Target, a LysR family transcriptional regulator from Pseudomonadota (possibly one domain of it): MSRRQLPPLHALRVFETAARAESLSAAAQELSITHGAVSRQIALLEDWLGQTLFVRQGQRNVATDHARAFAAEISAAFDRIDDAAVRFGKAPQTRIVRVNAQTTLAMHWLIARLPAFHAAYPDVQVVVTTSSSADPAFRGCLLYTS
Starting antibody, heavy-chain then light-chain variable domain: VH: QVQLQESGPGLVAPSQSLSITCTVSGFSLNSYIINWVRQPPGKGLEWLGMIASKGNTFYNSALKSRLSISKDNSKSQVFLKMNSLHTDDTARYYCARDLGFGLGYWGQGTTLTVSS VL: DIVLTQSPASLSASVGETVTITCRASGNVYDLLAWYQQKQGKSPQLLVYYATNLADGVPSRFSGSGSGTQYSLKINSLQPDDFGSYYCQHTVDEESTFGGGTKLEIK

Predicted starting complex, target first:
Amino acid sequence: MSRRQLPPLHALRVFETAARAESLSAAAQELSITHGAVSRQIALLEDWLGQTLFVRQGQRNVATDHARAFAAEISAAFDRIDDAAVRFGKAPQTRIVRVNAQTTLAMHWLIARLPAFHAAYPDVQVVVTTSSSADPAFRGCLLYTS
Amino acid sequence: QVQLQESGPGLVAPSQSLSITCTVSGFSLNSYIINWVRQPPGKGLEWLGMIASKGNTFYNSALKSRLSISKDNSKSQVFLKMNSLHTDDTARYYCARDLGFGLGYWGQGTTLTVSS
Amino acid sequence: DIVLTQSPASLSASVGETVTITCRASGNVYDLLAWYQQKQGKSPQLLVYYATNLADGVPSRFSGSGSGTQYSLKINSLQPDDFGSYYCQHTVDEESTFGGGTKLEIK
């Protein structure tokens, strides 16, 4: 079988963003490109598909029902690609535990135990701070570092 | 049979205006994008702009103040207009159909000479 | 305002040789890069689009590669019909630009 017939990934990313944004200008801002660049990528994608995706409604460009359905399928496909990349290519997300060690004794005690802790729990990164108690919110589980 | 053919005045004086017509056959302008590209003698290709199937236009920013692209779907024609011609505008002018991210079909081009 | 720089500007090679032409972009073009061949006295013809996809009817001895800002066109086993000029083009912005061209001549 021949290779897949896919439009360019960049054009799909621009389109998906534009279809869910409040306006093409908002999509351009999110993508950090110009409104003209967004509009052109959409025009090129429409040509590739042979289908209209956006129509003018007053002064705005509005996604058609067909385009919204297509965008939903593209979003789901992107989510599946992202999930696969996490499973097969990205390092597992390291859990981060923040520990505030405000005394020299607490710090000394903690540092002495980190090597054994890391050997037991290699997926955990411990971030140690010595700041005052102005930051009361520690979140996550107690995780262990290298 | 997809075909594009450019036609224009051939010779124009400086400071005058240009209109080049691209006549297409074998496809509908309602469904396809047309680009304009020029090539000065002995030099490379320069993209001028395009008109999308819905009629929206995009231009080379260096030339935008002097360019206008329009079309007549019922006549299967696309028009390139350029004002305030200079001798540097001497070139072969092409229209080309976009295949989505690539110019797959080109006309033969028409030569414009800008000379006193 | 993406500028494409092609190298070399000209190249002499013999039939049967393999050559590589490069196109460097001043900013990321996201694989939205096309290659064209122009034989002397003729209109340009699309060879490659989307950086790596061969246009219909283009021989498999042509190949495009690259990503980001660096792209190449490789021609294996040059044939007499391959001599001419080659241009890259990006389509990522509100406007396109072409590279300056590479003239491929018979040695």

Every structure and every binding effect described here is a computed prediction, and none has been measured at the bench. Residues are numbered sequentially along each chain.

Variant 1: heavy-chain 98, light-chain 30 and 53

Is the combination of heavy-chain p.Asp98Ala with light-chain p.Tyr30Phe and p.Asn53Arg harmful or helpful?

Result: Helpful, apparently; the variant is predicted to bind better than the starting antibody, and it becomes the reference. Heavy-chain Asp98, in CDR-H3, sits close to target Asp47, so two negative charges face each other. Ala98 removes that clash and makes only slight contact with Asp47. In CDR-L1, Phe30 stays packed against target His10 as Tyr30 was. In CDR-L2, Asn53 has no steady contact, while Arg53 just reaches target Gln5. Relief of the charge repulsion is a plausible reason for the gain, but the three replacements arrive together and cannot be ranked.

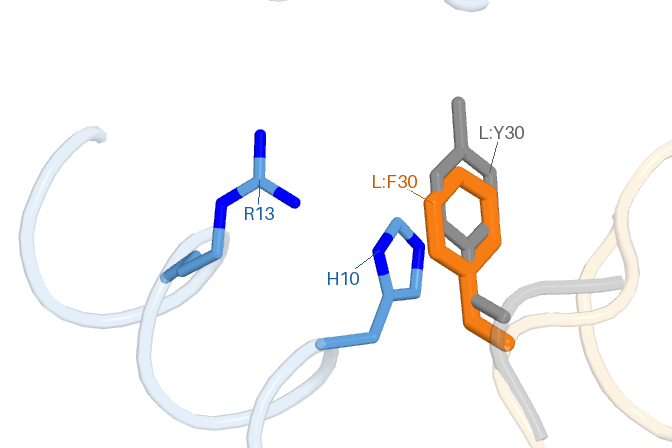
Light-chain p.Tyr30Phe near target His10 and Arg13, with the old side chain in gray, the new one in orange and the target's residues in blue. Throughout, dashed lines are the polar contacts of just the one model drawn; the description keeps to bonds found in a majority of the models.

Variant 2: light-chain 92, 95 and 96

I was wondering whether you might tell me if changing light-chain p.Val92Gln, p.Glu95Trp and p.Ser96Gln together makes this antibody a weaker binder of the target.

Result: Yes, a much weaker binder, according to the prediction, so the reference stands. All three positions lie in CDR-L3. Gln92 keeps the backbone hydrogen bond to target Gln41 and adds a side-chain one to His10. Gln96 hydrogen-bonds to and packs against target Arg40, where Ser96 made only light contact. Trp95, however, loses the slight touch that Glu95 had with Arg40. The new contacts do not explain so large a loss; removing a negative charge near Arg40 may contribute.

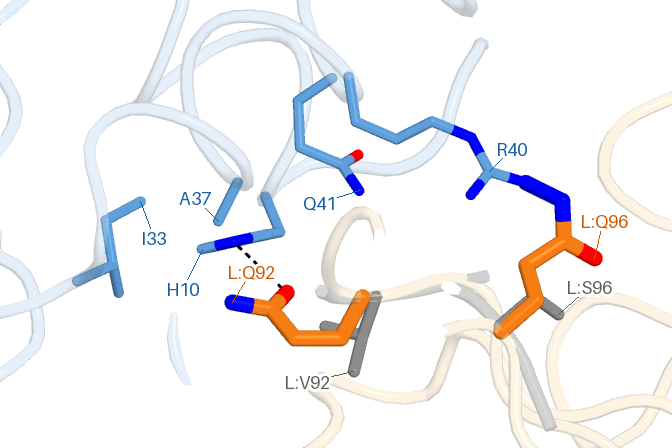
Light-chain p.Val92Gln and p.Ser96Gln, with target His10, Ile33, Ala37, Arg40 and Gln41.

Variant 3: light-chain 50 and 95

Is light-chain p.Tyr50Phe with p.Glu95Arg expected to be affinity-enhancing or affinity-reducing?

Result: Expected to be strongly reducing; the reference is unchanged. In the reference, Tyr50 of CDR-L2 packs against target Pro8, and Glu95 of CDR-L3 lightly touches target Arg40. The variant has no dependable predicted placement, so its new contacts cannot be read. Arg95 would bring a positive charge towards the positive Arg40, which may be unfavorable. Phe50 keeps the aromatic ring but drops the hydroxyl, and its share of the loss is unknown.

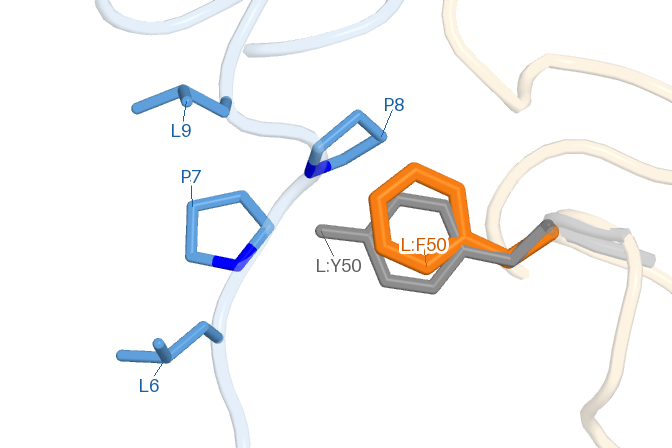
Light-chain p.Tyr50Phe, laid onto the earlier design's pose, with target Leu6, Pro7, Pro8 and Leu9.

Variant 4: heavy-chain 58, light-chain 92 and 93

Is heavy-chain p.Phe58Tyr, joined by light-chain p.Val92Ile and p.Asp93Gly, harmful or helpful?

Result: Neither, apparently; predicted binding is about the same and the reference is kept. In CDR-H2, Tyr58 still packs on target Ser39 and Arg40 and adds a hydrogen bond to Ser39. In CDR-L3, Ile92 gives up the backbone hydrogen bond to target Gln41 but packs on His10, while Gly93 keeps its backbone bond to Arg40. Nearby, light-chain Thr91 and Glu94 gain hydrogen bonds to Arg40 and Thr34, and heavy-chain Trp47 loses its packing on Arg40. Gains and losses may roughly cancel.

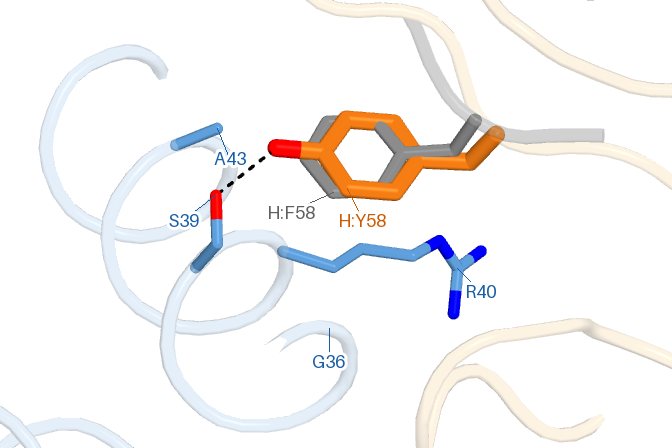
Heavy-chain p.Phe58Tyr, with target Gly36, Ser39, Arg40 and Ala43.

Variant 5: heavy-chain 101, light-chain 50

I was wondering whether you might tell me if heavy-chain p.Phe101Pro with light-chain p.Tyr50His makes this antibody a weaker binder of the target.

Result: Yes, far weaker in the prediction, and the reference stays. Phe101, in CDR-H3, packs against target Pro8, Ala11, Leu44 and Trp48, a greasy patch. Pro101 keeps only a faint contact with Pro8. In CDR-L2, His50 still packs on Pro8, as Tyr50 does. The likeliest reason is the loss of the large aromatic side chain from the hydrophobic patch, although the change at 50 is not tested separately.

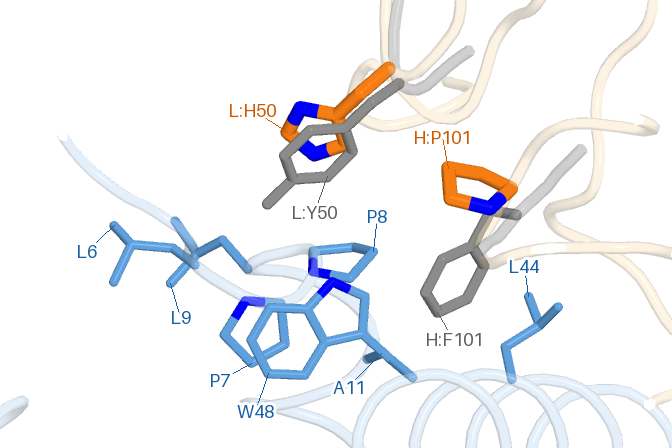
Heavy-chain p.Phe101Pro and light-chain p.Tyr50His, with target Leu6, Pro7, Pro8, Leu9, Ala11, Leu44 and Trp48.

Variant 6: light-chain 30 and 92

Is light-chain p.Phe30Thr with p.Val92Lys expected to be affinity-enhancing or affinity-reducing?

Result: Expected to be strongly reducing, so nothing is carried forward. Yet the contacts look healthy. Thr30, in CDR-L1, still packs on target His10. Lys92, in CDR-L3, also packs there and keeps the backbone hydrogen bond to Gln41, and light-chain Glu95 gains a backbone bond to Arg40. These contacts do not explain the drop. The pair does swap two hydrophobic side chains for polar ones, which may matter, but neither is isolated.

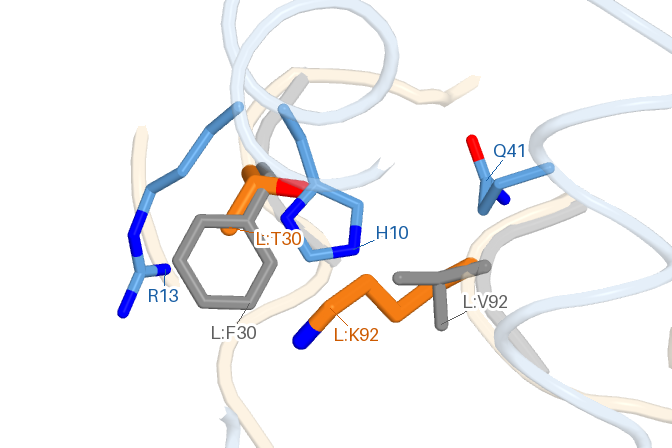
Light-chain p.Val92Lys and p.Phe30Thr, with target His10, Arg13 and Gln41.

Variant 7: light-chain 92 and 93

Is light-chain p.Val92Met with p.Asp93Gly harmful or helpful?

Result: Neither, apparently; the predicted binding matches the reference, which remains in place. Met92 loses the backbone hydrogen bond that Val92 makes to target Gln41 and packs on His10 instead. Gly93 keeps the backbone bond to Arg40, a contact that does not need the Asp side chain. Thr91 and Glu94 again pick up hydrogen bonds to Arg40 and Thr34, while heavy-chain Trp47 lets go of Arg40. Hydrophobic contact with His10 may compensate for the lost bond.

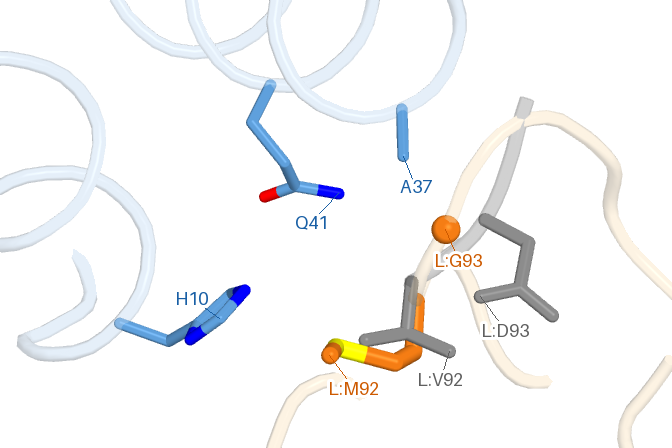
Light-chain p.Val92Met and p.Asp93Gly, with target His10, Ala37 and Gln41.

Variant 8: heavy-chain 50, light-chain 30

I was wondering whether you might tell me if heavy-chain p.Met50Trp with light-chain p.Phe30Ser makes this antibody a weaker binder of the target.

Result: Yes, a far weaker binder by prediction; the reference holds. Met50, in CDR-H2, packs on target Arg40, and Phe30, in CDR-L1, packs on His10. With both replaced, the model offers no trustworthy arrangement, so the new contacts are unknown. Trp is much bulkier than Met and may not fit the space, while Ser offers His10 far less surface than Phe. Either could be responsible.

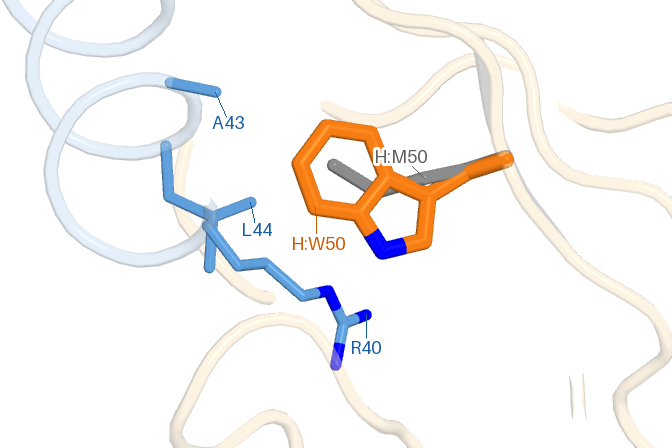
Heavy-chain p.Met50Trp, laid onto the earlier design's pose, with target Arg40, Ala43 and Leu44.

Variant 9: heavy-chain 101, light-chain 94

Is heavy-chain p.Phe101Tyr with light-chain p.Glu94Ala expected to be affinity-enhancing or affinity-reducing?

Result: Expected to be neither; the two designs are predicted to be about equal, and the reference is retained. Tyr101 still packs on target Pro8, Leu44 and Trp48. It gives up Ala11 but gains a side-chain hydrogen bond to the backbone of Leu45. In CDR-L3, Ala94 packs on target Gly36 just as Glu94 does. Tyr keeps the aromatic ring, which probably explains why this position tolerates it where Pro101 comes with a large loss.

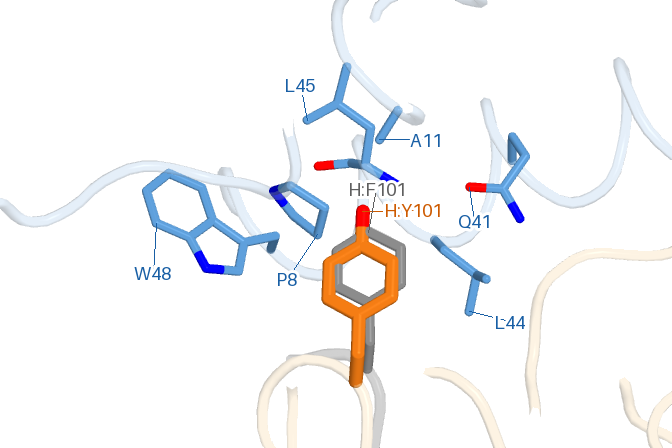
Heavy-chain p.Phe101Tyr, with target Pro8, Ala11, Gln41, Leu44, Leu45 and Trp48.

Variant 10: heavy-chain 99, light-chain 32

Is heavy-chain p.Leu99Trp with light-chain p.Leu32Glu harmful or helpful?

Result: Helpful, apparently; the prediction is plainly better, and this variant becomes the new reference. In CDR-H3, Trp99 makes the same marginal contact with target Asp47 as Leu99. In CDR-L1, Leu32 packs on target Pro8 and His10; Glu32 keeps Pro8, gives up His10 and forms a hydrogen bond to Gln41. That polar partnership is a reasonable explanation, but Trp99 could also contribute in ways the contacts do not show.

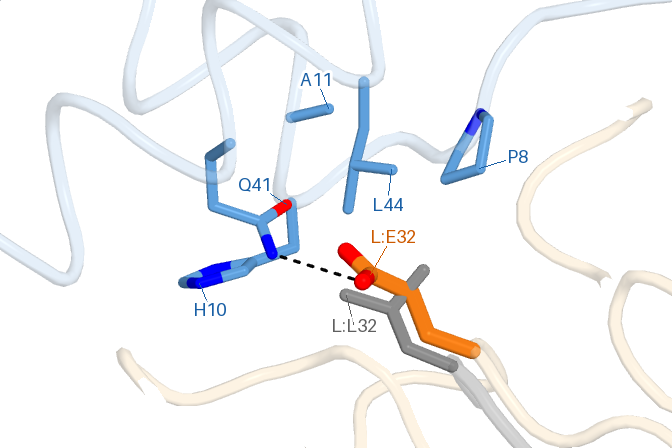
Light-chain p.Leu32Glu, with target Pro8, His10, Ala11, Gln41 and Leu44.

Variant 11: light-chain 30 and 91

I was wondering whether you might tell me if light-chain p.Phe30His with p.Thr91Ser makes this antibody a weaker binder of the target.

Result: Not weaker, just equivalent in the prediction, so the reference does not move. His30 packs on target His10 as Phe30 does. In CDR-L3, Ser91 keeps the backbone hydrogen bond to Gln41 and adds one to Arg40. His is also an aromatic ring, which may be why it can stand in for Phe. The extra backbone bond brings no visible overall gain here.

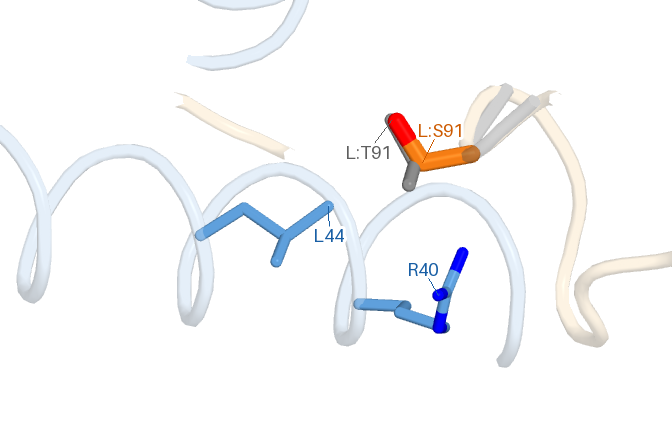
Light-chain p.Thr91Ser, with target Arg40 and Leu44.

Variant 12: heavy-chain 58 and 101

Is heavy-chain p.Phe58Tyr with p.Phe101Asp expected to be affinity-enhancing or affinity-reducing?

Result: Expected to be strongly reducing; the reference is kept. Tyr58 behaves as before, packing on target Ser39 and Arg40 and hydrogen-bonding to Ser39. Asp101 has no steady contact, whereas Phe101 packs on Pro8, Ala11, Leu44, Leu45 and Trp48. Light-chain Tyr50 also loses its hydrogen bond to the backbone of Leu9. Since Tyr58 appears in an earlier variant without harm, the likely problem is a small, charged side chain facing a hydrophobic patch.

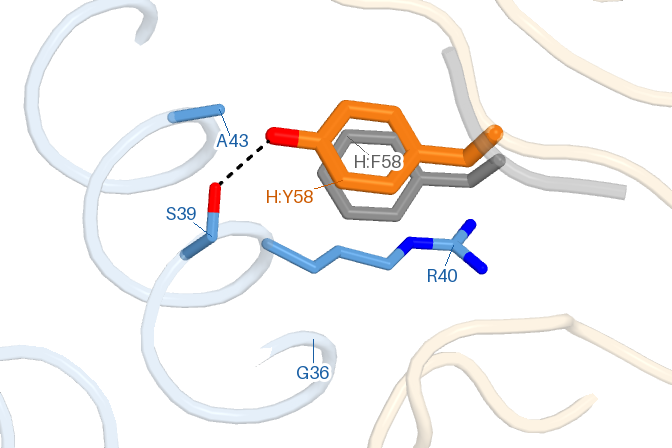
Heavy-chain p.Phe58Tyr, with target Gly36, Ser39, Arg40 and Ala43.

Variant 13: heavy-chain 33, light-chain 95

Is heavy-chain p.Ile33Asp with light-chain p.Glu95Leu harmful or helpful?

Result: Harmful, apparently, and by a large predicted margin; the reference stays. Ile33, in CDR-H1, packs on target Ala43, Leu44 and Asp47. Glu95, in CDR-L3, only grazes Arg40. The variant's pose is too uncertain to interpret contact by contact. Asp33 would exchange a hydrophobic side chain for a negative one near the negative Asp47, a probable source of trouble, though Leu95 may add to it.

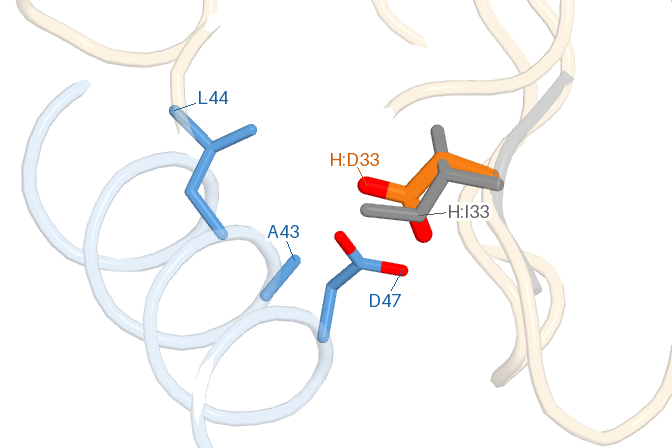
Heavy-chain p.Ile33Asp, laid onto the earlier design's pose, with target Ala43, Leu44 and Asp47.

Variant 14: heavy-chain 54, light-chain 96

I was wondering whether you might tell me if heavy-chain p.Lys54Phe with light-chain p.Ser96Thr makes this antibody a weaker binder of the target.

Result: Yes, a far weaker binder in the prediction, and the reference is unchanged. Lys54, in CDR-H2, forms a salt bridge with target Glu46 and a side-chain hydrogen bond to the backbone of Phe54 on the target. Phe54 on the heavy chain can only pack, on Glu46 and Thr52. In CDR-L3, Thr96 packs on Arg40 more firmly than Ser96. Loss of the charge pairing is the most likely reason, with Thr96 not ruled out.

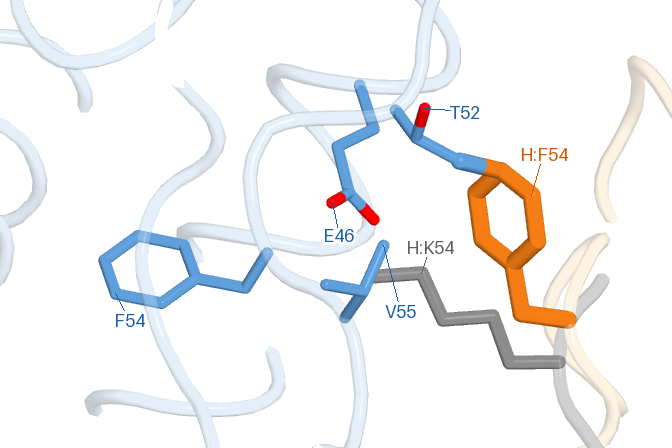
Heavy-chain p.Lys54Phe, with target Glu46, Thr52, Phe54 and Val55.

Variant 15: light-chain 30 and 93

Is light-chain p.Phe30Leu with p.Asp93Glu expected to be affinity-enhancing or affinity-reducing?

Result: Expected to be neither; predicted binding is about the same, and the reference remains. Leu30 packs on target His10 as Phe30 does, and Glu93 keeps the backbone hydrogen bond to Arg40. Both replacements preserve the existing contacts and the general character of the side chain, hydrophobic at 30 and acidic at 93, which fits the lack of change.

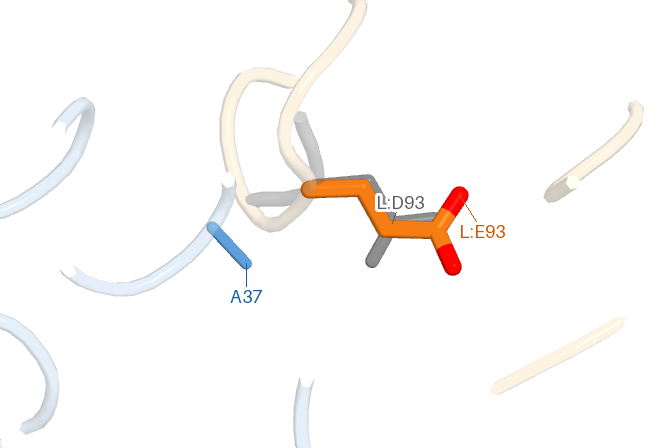
Light-chain p.Asp93Glu, with target Ala37.

Variant 16: heavy-chain 54, light-chain 30 and 32

Is heavy-chain p.Lys54Arg, with light-chain p.Phe30Tyr and p.Glu32Arg, harmful or helpful?

Result: Harmful, apparently, with a large predicted loss, so none of it is carried forward. In the reference, Lys54 bridges to target Glu46, Phe30 packs on His10, and Glu32 packs on Pro8 and hydrogen-bonds to Gln41. The variant has no reliable pose to show what replaces these contacts. Arg54 keeps the positive charge, whereas Arg32 reverses the charge at its position, perhaps the more disruptive step. The three cannot be separated.

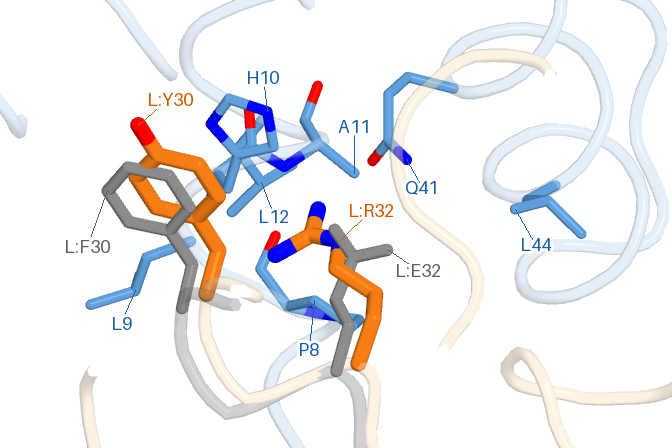
Light-chain p.Glu32Arg and p.Phe30Tyr, laid onto the earlier design's pose, with target Pro8, Leu9, His10, Ala11, Leu12, Gln41 and Leu44.

Variant 17: heavy-chain 98, light-chain 91

I was wondering whether you might tell me if heavy-chain p.Ala98Thr with light-chain p.Thr91Ser makes this antibody a weaker binder of the target.

Result: Not weaker; stronger, in fact, by prediction, and this variant becomes the reference. Thr98, in CDR-H3, lightly touches target Leu44 as well as Asp47, which Ala98 alone brushed. Ser91 keeps its backbone hydrogen bond to Gln41 and gains one to Arg40, and light-chain Glu94 also gains a backbone bond to Arg40. Thr98 adds a little uncharged surface, which may help. Ser91 made no difference alongside His30, so its share is uncertain.

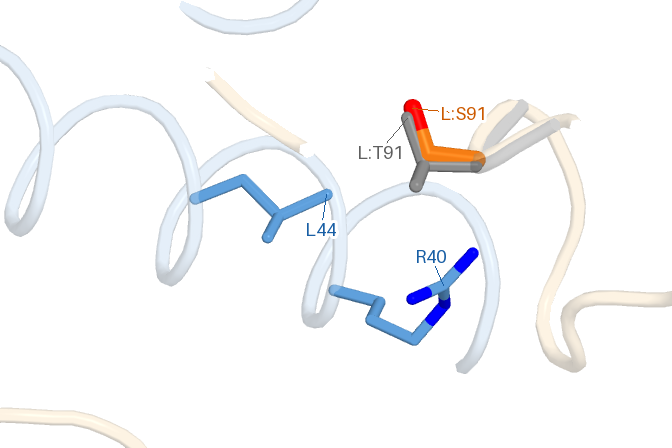
Light-chain p.Thr91Ser, with target Arg40 and Leu44.

The best design

The last reference is the best design overall, and is predicted to bind far better than the starting antibody. It carries heavy-chain p.Asp98Thr and p.Leu99Trp, and light-chain p.Tyr30Phe, p.Leu32Glu, p.Asn53Arg and p.Thr91Ser.

Best design, heavy-chain then light-chain variable domain: VH: QVQLQESGPGLVAPSQSLSITCTVSGFSLNSYIINWVRQPPGKGLEWLGMIASKGNTFYNSALKSRLSISKDNSKSQVFLKMNSLHTDDTARYYCARTWGFGLGYWGQGTTLTVSS VL: DIVLTQSPASLSASVGETVTITCRASGNVFDELAWYQQKQGKSPQLLVYYATRLADGVPSRFSGSGSGTQYSLKINSLQPDDFGSYYCQHSVDEESTFGGGTKLEIK

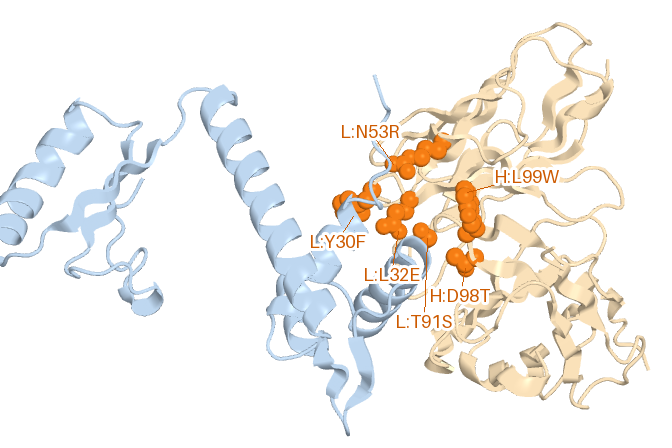
The whole final complex, with the target in pale blue, the binder in pale orange and the side chains that differ from the start as orange spheres.

What this target wants from a binder

The predictions favor a large aromatic side chain at heavy-chain 101, set against target Pro8, Leu44 and Trp48. Phe and Tyr both serve, while Pro and Asp accompany large losses. Around target Asp47, they favor hydrophobic Ile at heavy-chain 33 and a small uncharged residue at 98; another acid here is best avoided. Heavy-chain Lys54 pairs with target Glu46 and is worth keeping, since both variants that change it fare badly, though always with other replacements. Met50 also looks worth keeping, with the same doubt. Position 58 accepts Phe or Tyr.

On the light chain, Glu32 suits target Gln41, and Tyr50 suits Pro8 and the backbone of Leu9. Position 30 tolerates Phe, His or Leu against His10; Thr and Ser appear only in poor variants, as part of a pair. Backbone hydrogen bonds from 91 to 94 hold target Arg40 and Gln41, so side chains at 91, 93 and 94 have some freedom. Position 92 is safer hydrophobic than as Gln or Lys. Glu95 and Ser96 are best left alone: every variant that changes either is predicted to be far worse, although none tests them singly.